Biochemist: The target is a CENP-V/GFA domain-containing protein from Burkholderiales: MTRAAPTTFSIRCYCSAVSLQADAPPTSVVHCHCGQCRRLSGAAFTTWVSFPRAALATGSHEALSAFRATPNVRRHFCRICGCHVFSEDARLPTILGVPAGALGDGSPELRPSAHYFVDHRAAWHALGDELPRFGGESGVEPSAASRNSR

The starting design is a 69-residue minibinder: MEKAVREFYRYLRYPFLMLINDPDEFREVLKKFYEEFLKENDYSDEEREKIAKKYKELLEIKVKFLESQ

Predicted complex (target, then binder):
Amino acid sequence: MTRAAPTTFSIRCYCSAVSLQADAPPTSVVHCHCGQCRRLSGAAFTTWVSFPRAALATGSHEALSAFRATPNVRRHFCRICGCHVFSEDARLPTILGVPAGALGDGSPELRPSAHYFVDHRAAWHALGDELPRFGGESGVEPSAASRNSR
Amino acid sequence: MEKAVREFYRYLRYPFLMLINDPDEFREVLKKFYEEFLKENDYSDEEREKIAKKYKELLEIKVKFLESQ
Repeated sequence: MTRAAPTTFSIRCYCSAVSLQADAPPTSVVHCHCGQCRRLSGAAFTTWVSFPRAALATGSHEALSAFRATPNVRRHFCRICGCHVFSEDARLPTILGVPAGALGDGSPELRPSAHYFVDHRAAWHALGDELPRFGGESGVEPSAASRNSR
Repeated sequence: MEKAVREFYRYLRYPFLMLINDPDEFREVLKKFYEEFLKENDYSDEEREKIAKKYKELLEIKVKFLESQ
């Protein structure tokens, strides 16, 4: 194999005080429209990019601080610029969730698979893709809204 | 009764469950979450049956989707 491929993926905050690297590609990419994701990000939804925890190599991380978003979920952010860098769930210790905006500009390998919690989506934002949509009380049930996507 | 199912769904709703895209891993994780939730909470037999029904429904729906890709 002589074709160049990314060997690491940069994960950083806006001010660069937090700079981490992942040694393996992401395993999953999804859009979450739940109320917590919307309020914590201040955006219409969060695009989550999962990495194996074992792939995370340490870099500059002294400016990392953590917020316990739920009893099991910690949100790690730069205390200098406020940027969310990654989150972790104590119940799933082998996975880290990275907001897509903390990664370098659009890699073609980032392929979102679905929208979740779509019934909580912002009324002011219209979805423009054909991805599967999941909602309902669980947030993961097939949604009638996916039939209206064009 | 509805409260018990809502509490179960709240226990499940964190973003990391939806990031699992392997159906065998999803089976294992959902089972783990279901069993832990029941151990941590003292529900009546009727409430446990309703939670078990929702657990099985979610498992079937999500695994079928993941396998269909």

Where do they meet?

Structural biologist: Binder helix 2 lays P15, F16 and L19 against the target's strands around W48. Helix 3 meets the target loop at R91 and L92, while helix 4 reaches target Y116, P132, F134 and P142. These structures and every effect on binding are computational predictions, not measurements. Each step makes replacements in the template, the best binder so far.

Biochemist: In what direction, if any, would F to V at position 16 move binding?

Structural biologist: Downward, by prediction. The ring lies against target W48, S87, E88, D89 and G97, whereas valine reaches only D89 and L92. It is probably too small for this surface.

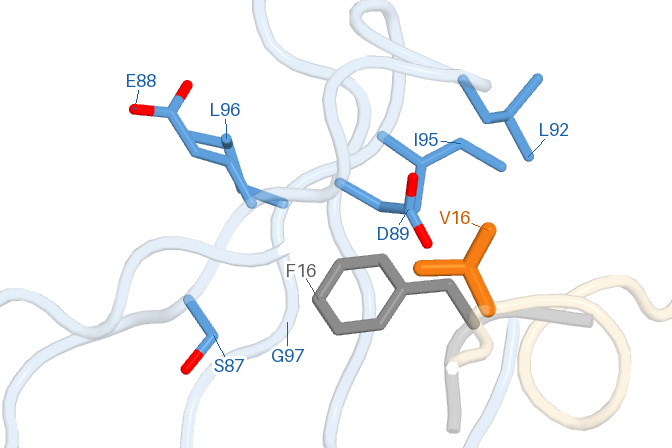
F to V at position 16, old side chain gray and new orange, with target residues including S87, D89 and L92 in blue. Only one of the repeated predictions is pictured each time, with dashes for its possible hydrogen bonds; the text goes by what most predictions agree on, which may be fewer bonds.

Biochemist: With F to A at position 16 and N to H at 21, would binding remain the same?

Structural biologist: No, it is predicted to decrease. Alanine also reaches only target D89 and L92, and histidine loses the binder loop's hydrogen bond to the target's T27 backbone. Either loss could matter.

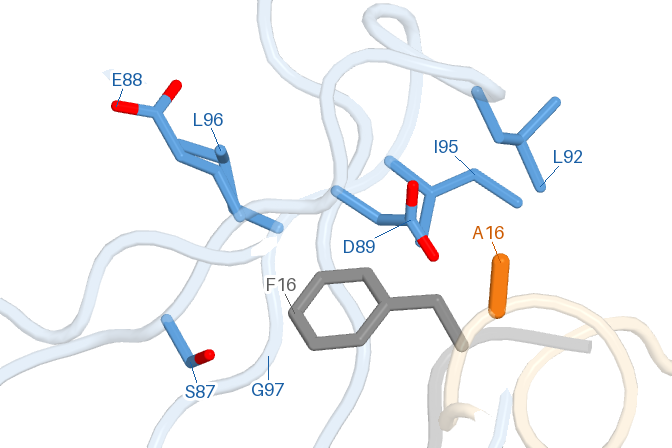
F to A at position 16, with target S87, D89 and L92.

Biochemist: Which way do N to T at position 21 and F to R at 65 push binding?

Structural biologist: Downward, as modelled. Arginine in helix 4 stays against target P132 and F134 and hydrogen-bonds to the S113 backbone, but threonine loses the T27 bond. Their effects cannot be separated.

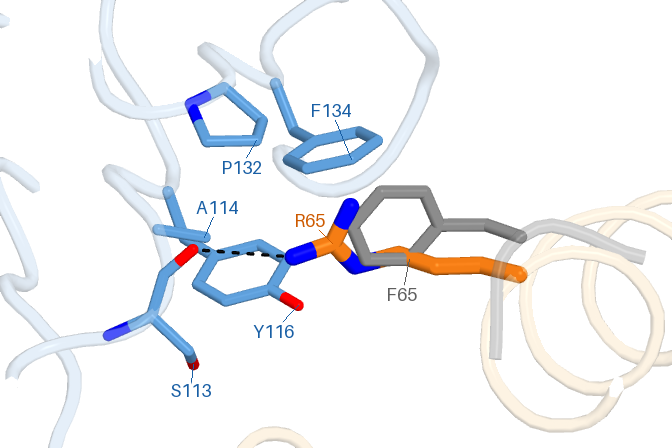
F to R at position 65, with target S113, P132 and F134.

Biochemist: Do L to K at position 19 and L to P at 58 lose or gain affinity?

Structural biologist: They lose a great deal of predicted affinity, and the binder cannot be placed reliably. Lysine puts a charge where leucine met target V30 and W48, and proline may disrupt helix 4.

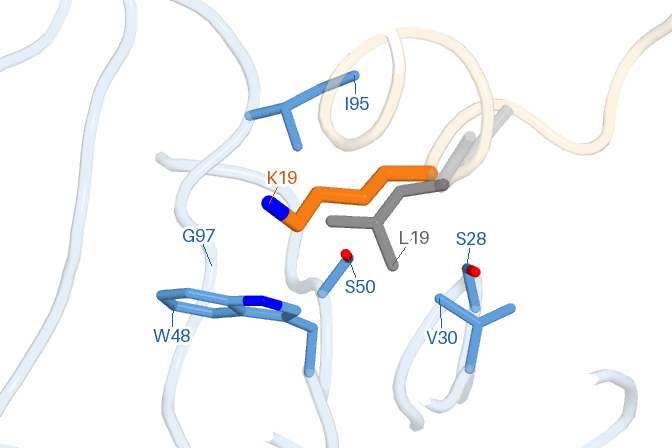
L to K at position 19, with target V30 and W48.

Biochemist: Is weaker binding predicted for F to Y at position 16, V to M at 29 and K to I at 32?

Structural biologist: Yes, much weaker binding is predicted. Tyrosine trades target E88 and G97 for L92. In helix 3, methionine still meets target L92, but isoleucine loses lysine's hydrogen bond to the R91 backbone. Binder L19 also leaves target S28 and V30, so the damage may be distributed.

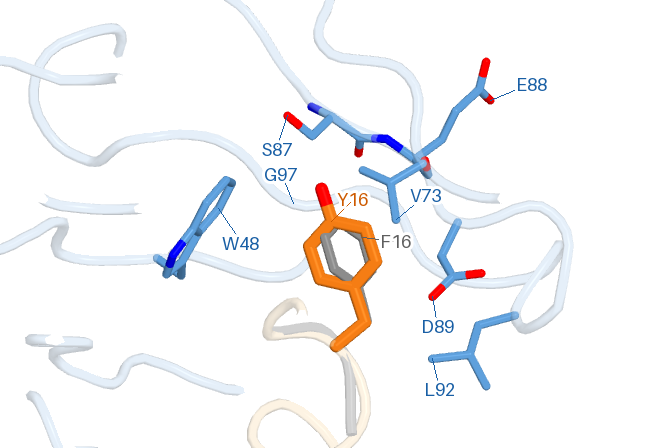
F to Y at position 16, with target W48, D89 and L92.

Biochemist: Is L to A at position 19 a downgrade from the template?

Structural biologist: Yes, a predicted downgrade. The backbone hydrogen bond to target S28 survives, but the packing against S28, V30, W48 and S50 disappears. That suggests leucine's nonpolar bulk matters in itself.

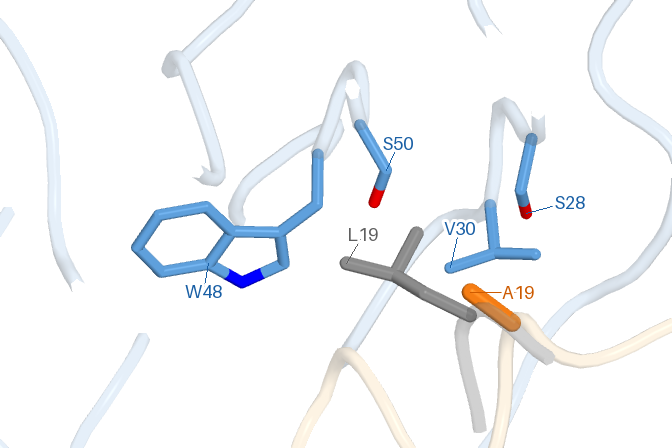
L to A at position 19, with target S28, V30, W48 and S50.

Biochemist: Where, if anywhere, would L to A at position 17 and N to D at 21 move binding?

Structural biologist: Downward, in the prediction. Position 17 in helix 2 only grazes target L92 either way. Aspartate lacks asparagine's amide donor and loses the bond to target T27, though the alanine could also contribute.

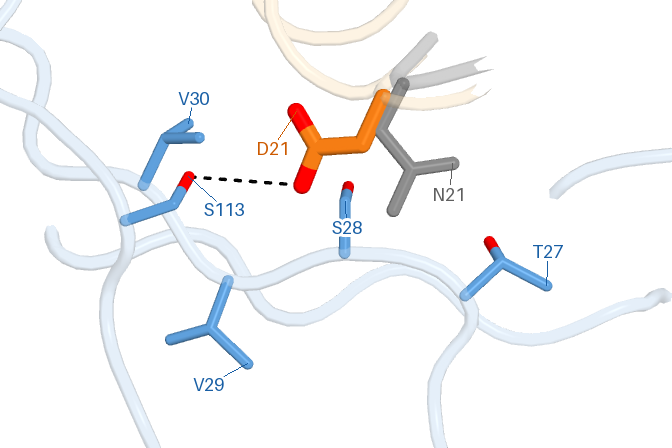
N to D at position 21, with target T27, S28 and S113.

Biochemist: If L to Y at position 19 and V to W at 29 were the only differences, would binding hold steady?

Structural biologist: No, computed binding decreases. Tyrosine leaves leucine's site for target I95, while tryptophan stays on L92. The whole binder shifts, perhaps to accommodate the larger rings, and its F16 loses target S87 and E88.

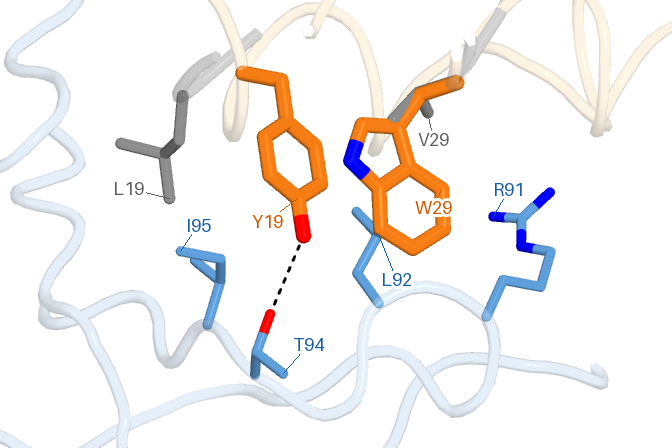
L to Y at position 19 and V to W at 29, with target L92 and I95 and the old binder overlaid on the new pose.

Biochemist: In which direction do L to V at positions 19 and 58 and F to M at 65 push binding?

Structural biologist: Sharply downward, by prediction. Binder V19 only skims the strands and loses the bond to target S28, position 58 remains marginal, and methionine keeps target F134 but loses P132. Thinner packing in both helices is a plausible cause.

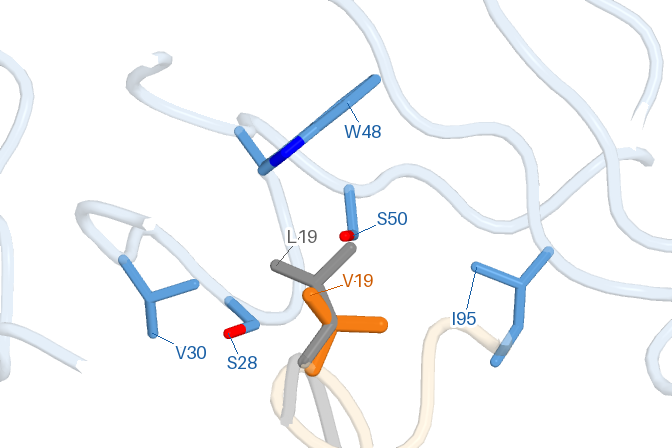
L to V at position 19, with target S28, V30 and W48.

Biochemist: Does L to I at position 58 lose or gain affinity?

Structural biologist: It gains predicted affinity and becomes the template. Leucine only brushes target S138, V140 and E141, whereas isoleucine settles against S138 and V140. Branching nearer the backbone seems to suit this target loop, with no change in size.

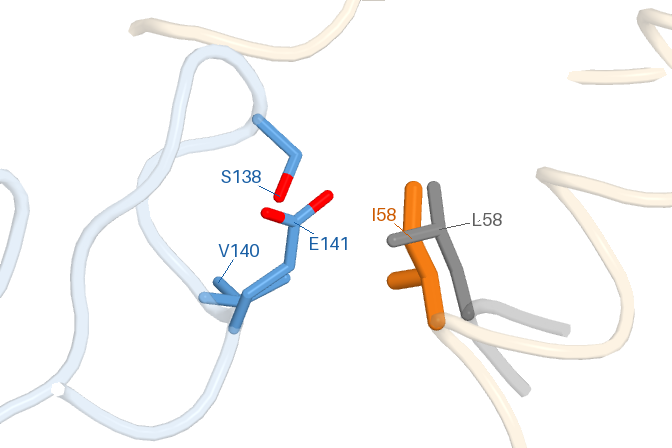
L to I at position 58, with target S138, V140 and E141.

Biochemist: Should one expect poorer binding from Y to Q at position 9, I to A at 20 and I to L at 58?

Structural biologist: Yes, far poorer binding is expected. Glutamine in helix 1 keeps target E137 and S138 and adds a hydrogen bond to E141. However, alanine loses light contact with target L92 and I95, and restoring leucine undoes the previous step's packing.

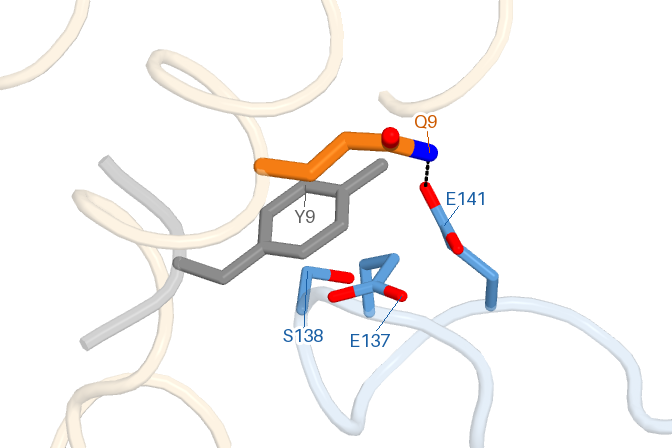
Y to Q at position 9, with target E137, S138 and E141.

Biochemist: Do M to L at position 18 and F to W at 33 amount to a downgrade?

Structural biologist: No, a predicted upgrade, and both enter the template. Leucine in helix 2 keeps target Y116 and F117, while tryptophan in helix 3 keeps R91 and exchanges L92 for D89. Either may fit better, apparently outweighing binder K32's lost bond to target R91.

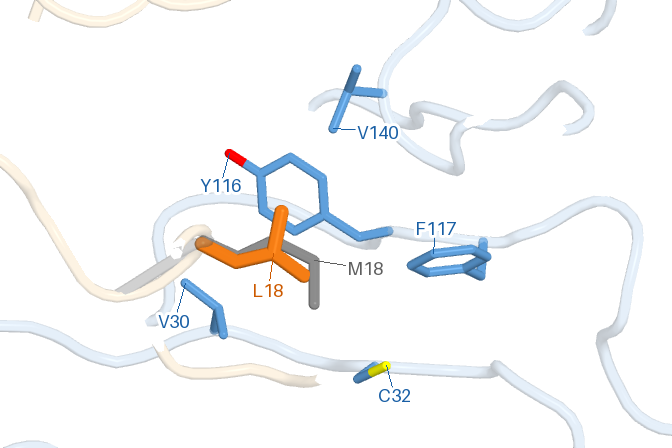
M to L at position 18, with target C32, Y116 and F117.

Biochemist: In what direction would Y to H at position 14 and F to W at 65 move binding?

Structural biologist: Downward, as computed. Histidine loses the loop tyrosine's faint contacts with target Q36, A69 and V73. Tryptophan retains target P132 and F134 but loses A114, so the bigger ring may fit less well.

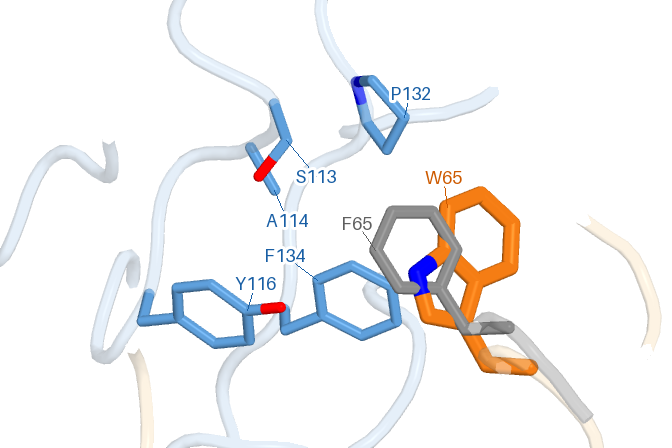
F to W at position 65, with target A114, P132 and F134.

Biochemist: If I to L at position 61 were the only difference, would binding remain the same?

Structural biologist: Yes, predicted binding is about the same, and the template keeps isoleucine. Both isomers reach target P142 from helix 4, and leucine's added contact with E141 brings no evident benefit.

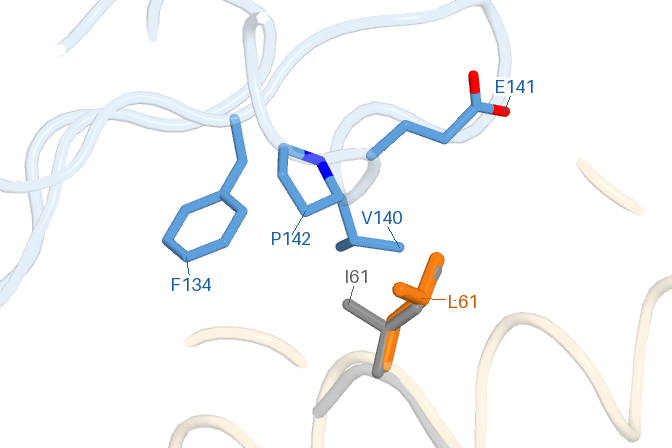
I to L at position 61, with target E141 and P142.

Biochemist: Which way do E to S at position 2, Y to S at 14 and N to A at 21 push binding?

Structural biologist: Upward, by prediction, and all three join the template. Binder S2 removes a negative charge near target E137, probably easing repulsion, and binder S14 replaces glancing contacts with a hydrogen bond to target D89. Alanine gives up the bond to target T27, which is evidently dispensable here. No single replacement can take the credit.

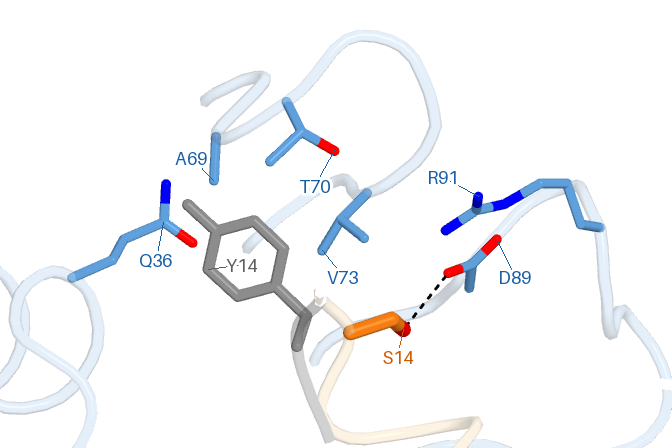
Y to S at position 14, with target Q36, V73 and D89.

Biochemist: Is affinity lost or gained with Y to E at position 11, L to Q at 19 and A to Q at 21?

Structural biologist: Much predicted affinity is lost. Glutamate adds a salt bridge to target R91, and binder Q19 and Q21 add hydrogen bonds to target S50 and S28, respectively. Those gains do not explain the result. Burying a polar amide against target V30 and W48 may cost more than they repay.

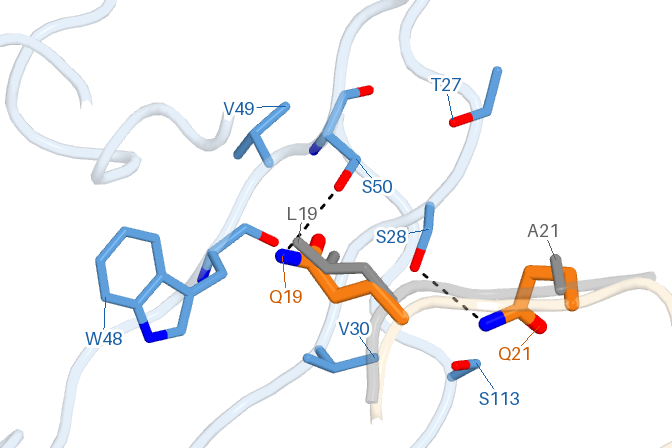
L to Q at position 19 and A to Q at 21, with target S28, W48 and S50.

Biochemist: Would weaker binding be expected from P to E at position 15 and K to L at 62?

Structural biologist: Yes, weaker binding is predicted. Glutamate still meets target W48 but places a charge beside its ring. Leucine keeps target V140 but cannot make lysine's hydrogen bond to Y116. Either could be responsible.

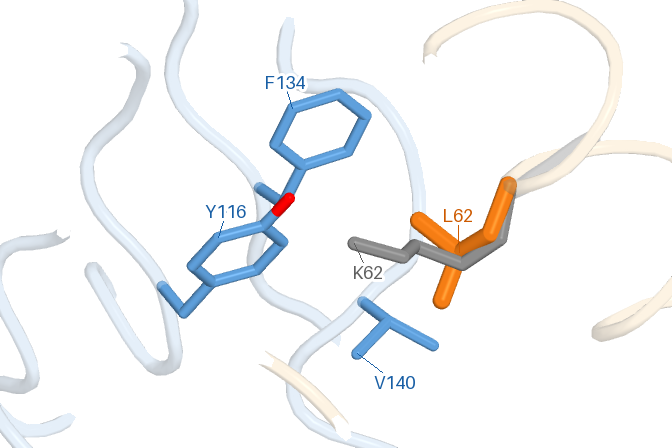
K to L at position 62, with target Y116 and V140.

Biochemist: Should S to I at position 14 be considered a downgrade?

Structural biologist: Yes, as modelled. Isoleucine has no hydroxyl to bond with target D89 and merely brushes Q36, while binder R13 loses target F117. This supports a real contribution from serine.

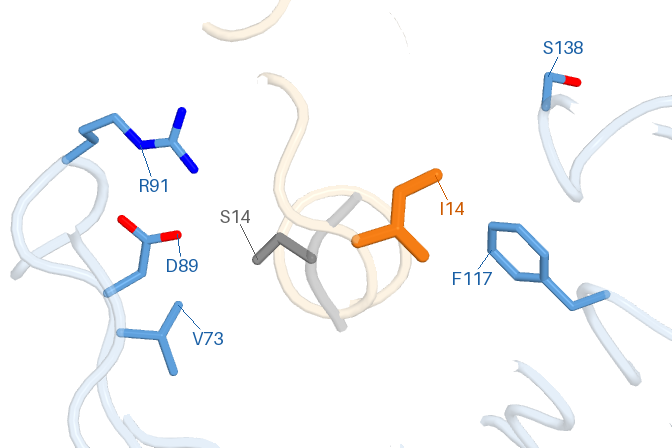
S to I at position 14, with target D89 and F117.

Biochemist: Which way, if any, would Y to H at position 9, L to F at 18 and V to M at 29 move binding?

Structural biologist: Downward, in the prediction. Histidine keeps target E137 and S138, methionine rests more fully on L92, and phenylalanine trades C32 for V30 and V140. Meanwhile binder L19 loses target S28 and V30, perhaps crowded out by the neighboring ring.

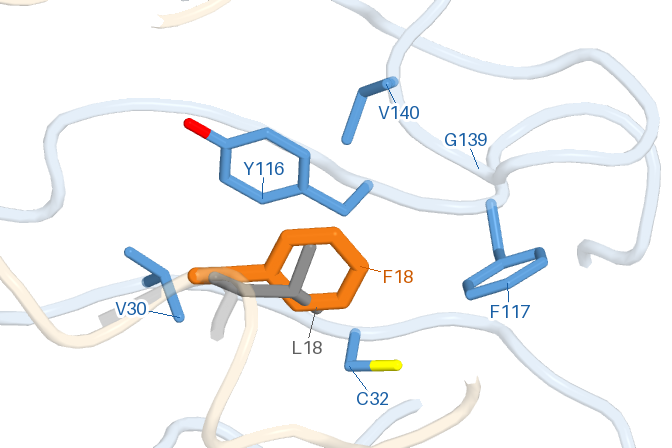
L to F at position 18, with target V30, Y116, F117 and V140.

Biochemist: Which design is best overall?

Structural biologist: The template carrying S2, S14, L18, A21, W33 and I58, whose confidently modelled interface is predicted to be far better than the starting one: MSKAVREFYRYLRSPFLLLIADPDEFREVLKKWYEEFLKENDYSDEEREKIAKKYKEILEIKVKFLESQ

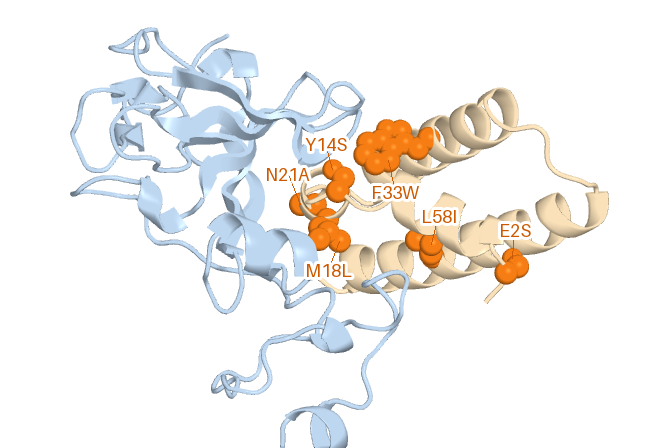
The final complex, target pale blue and binder pale orange, with side chains that differ from the start as orange spheres.

Biochemist: What does this target want from a binder?

Structural biologist: The predictions favor a closely fitted nonpolar core on binder helix 2: F16 across the target strands at S87 to D89 and G97, L19 on target V30 and W48, and L18 against target Y116 and F117. On helix 4 they favor I58 against target S138 and V140, retain F65 beside target P132 and F134, and accept isoleucine or leucine at 61.

Around that core, they favor a small hydrogen-bonding side chain at binder position 14 for target D89. Binder W33 beside target R91, binder K62 bonded to target Y116, and no acidic residue near target E137 also look useful, though that evidence comes from combined replacements.

They argue against shrinking binder position 16 or 19, and every variant that replaces L19 fares worse, whether the newcomer is small, aromatic, polar or charged. Extra hydrogen bonds appear to be a poor trade for that nonpolar fit.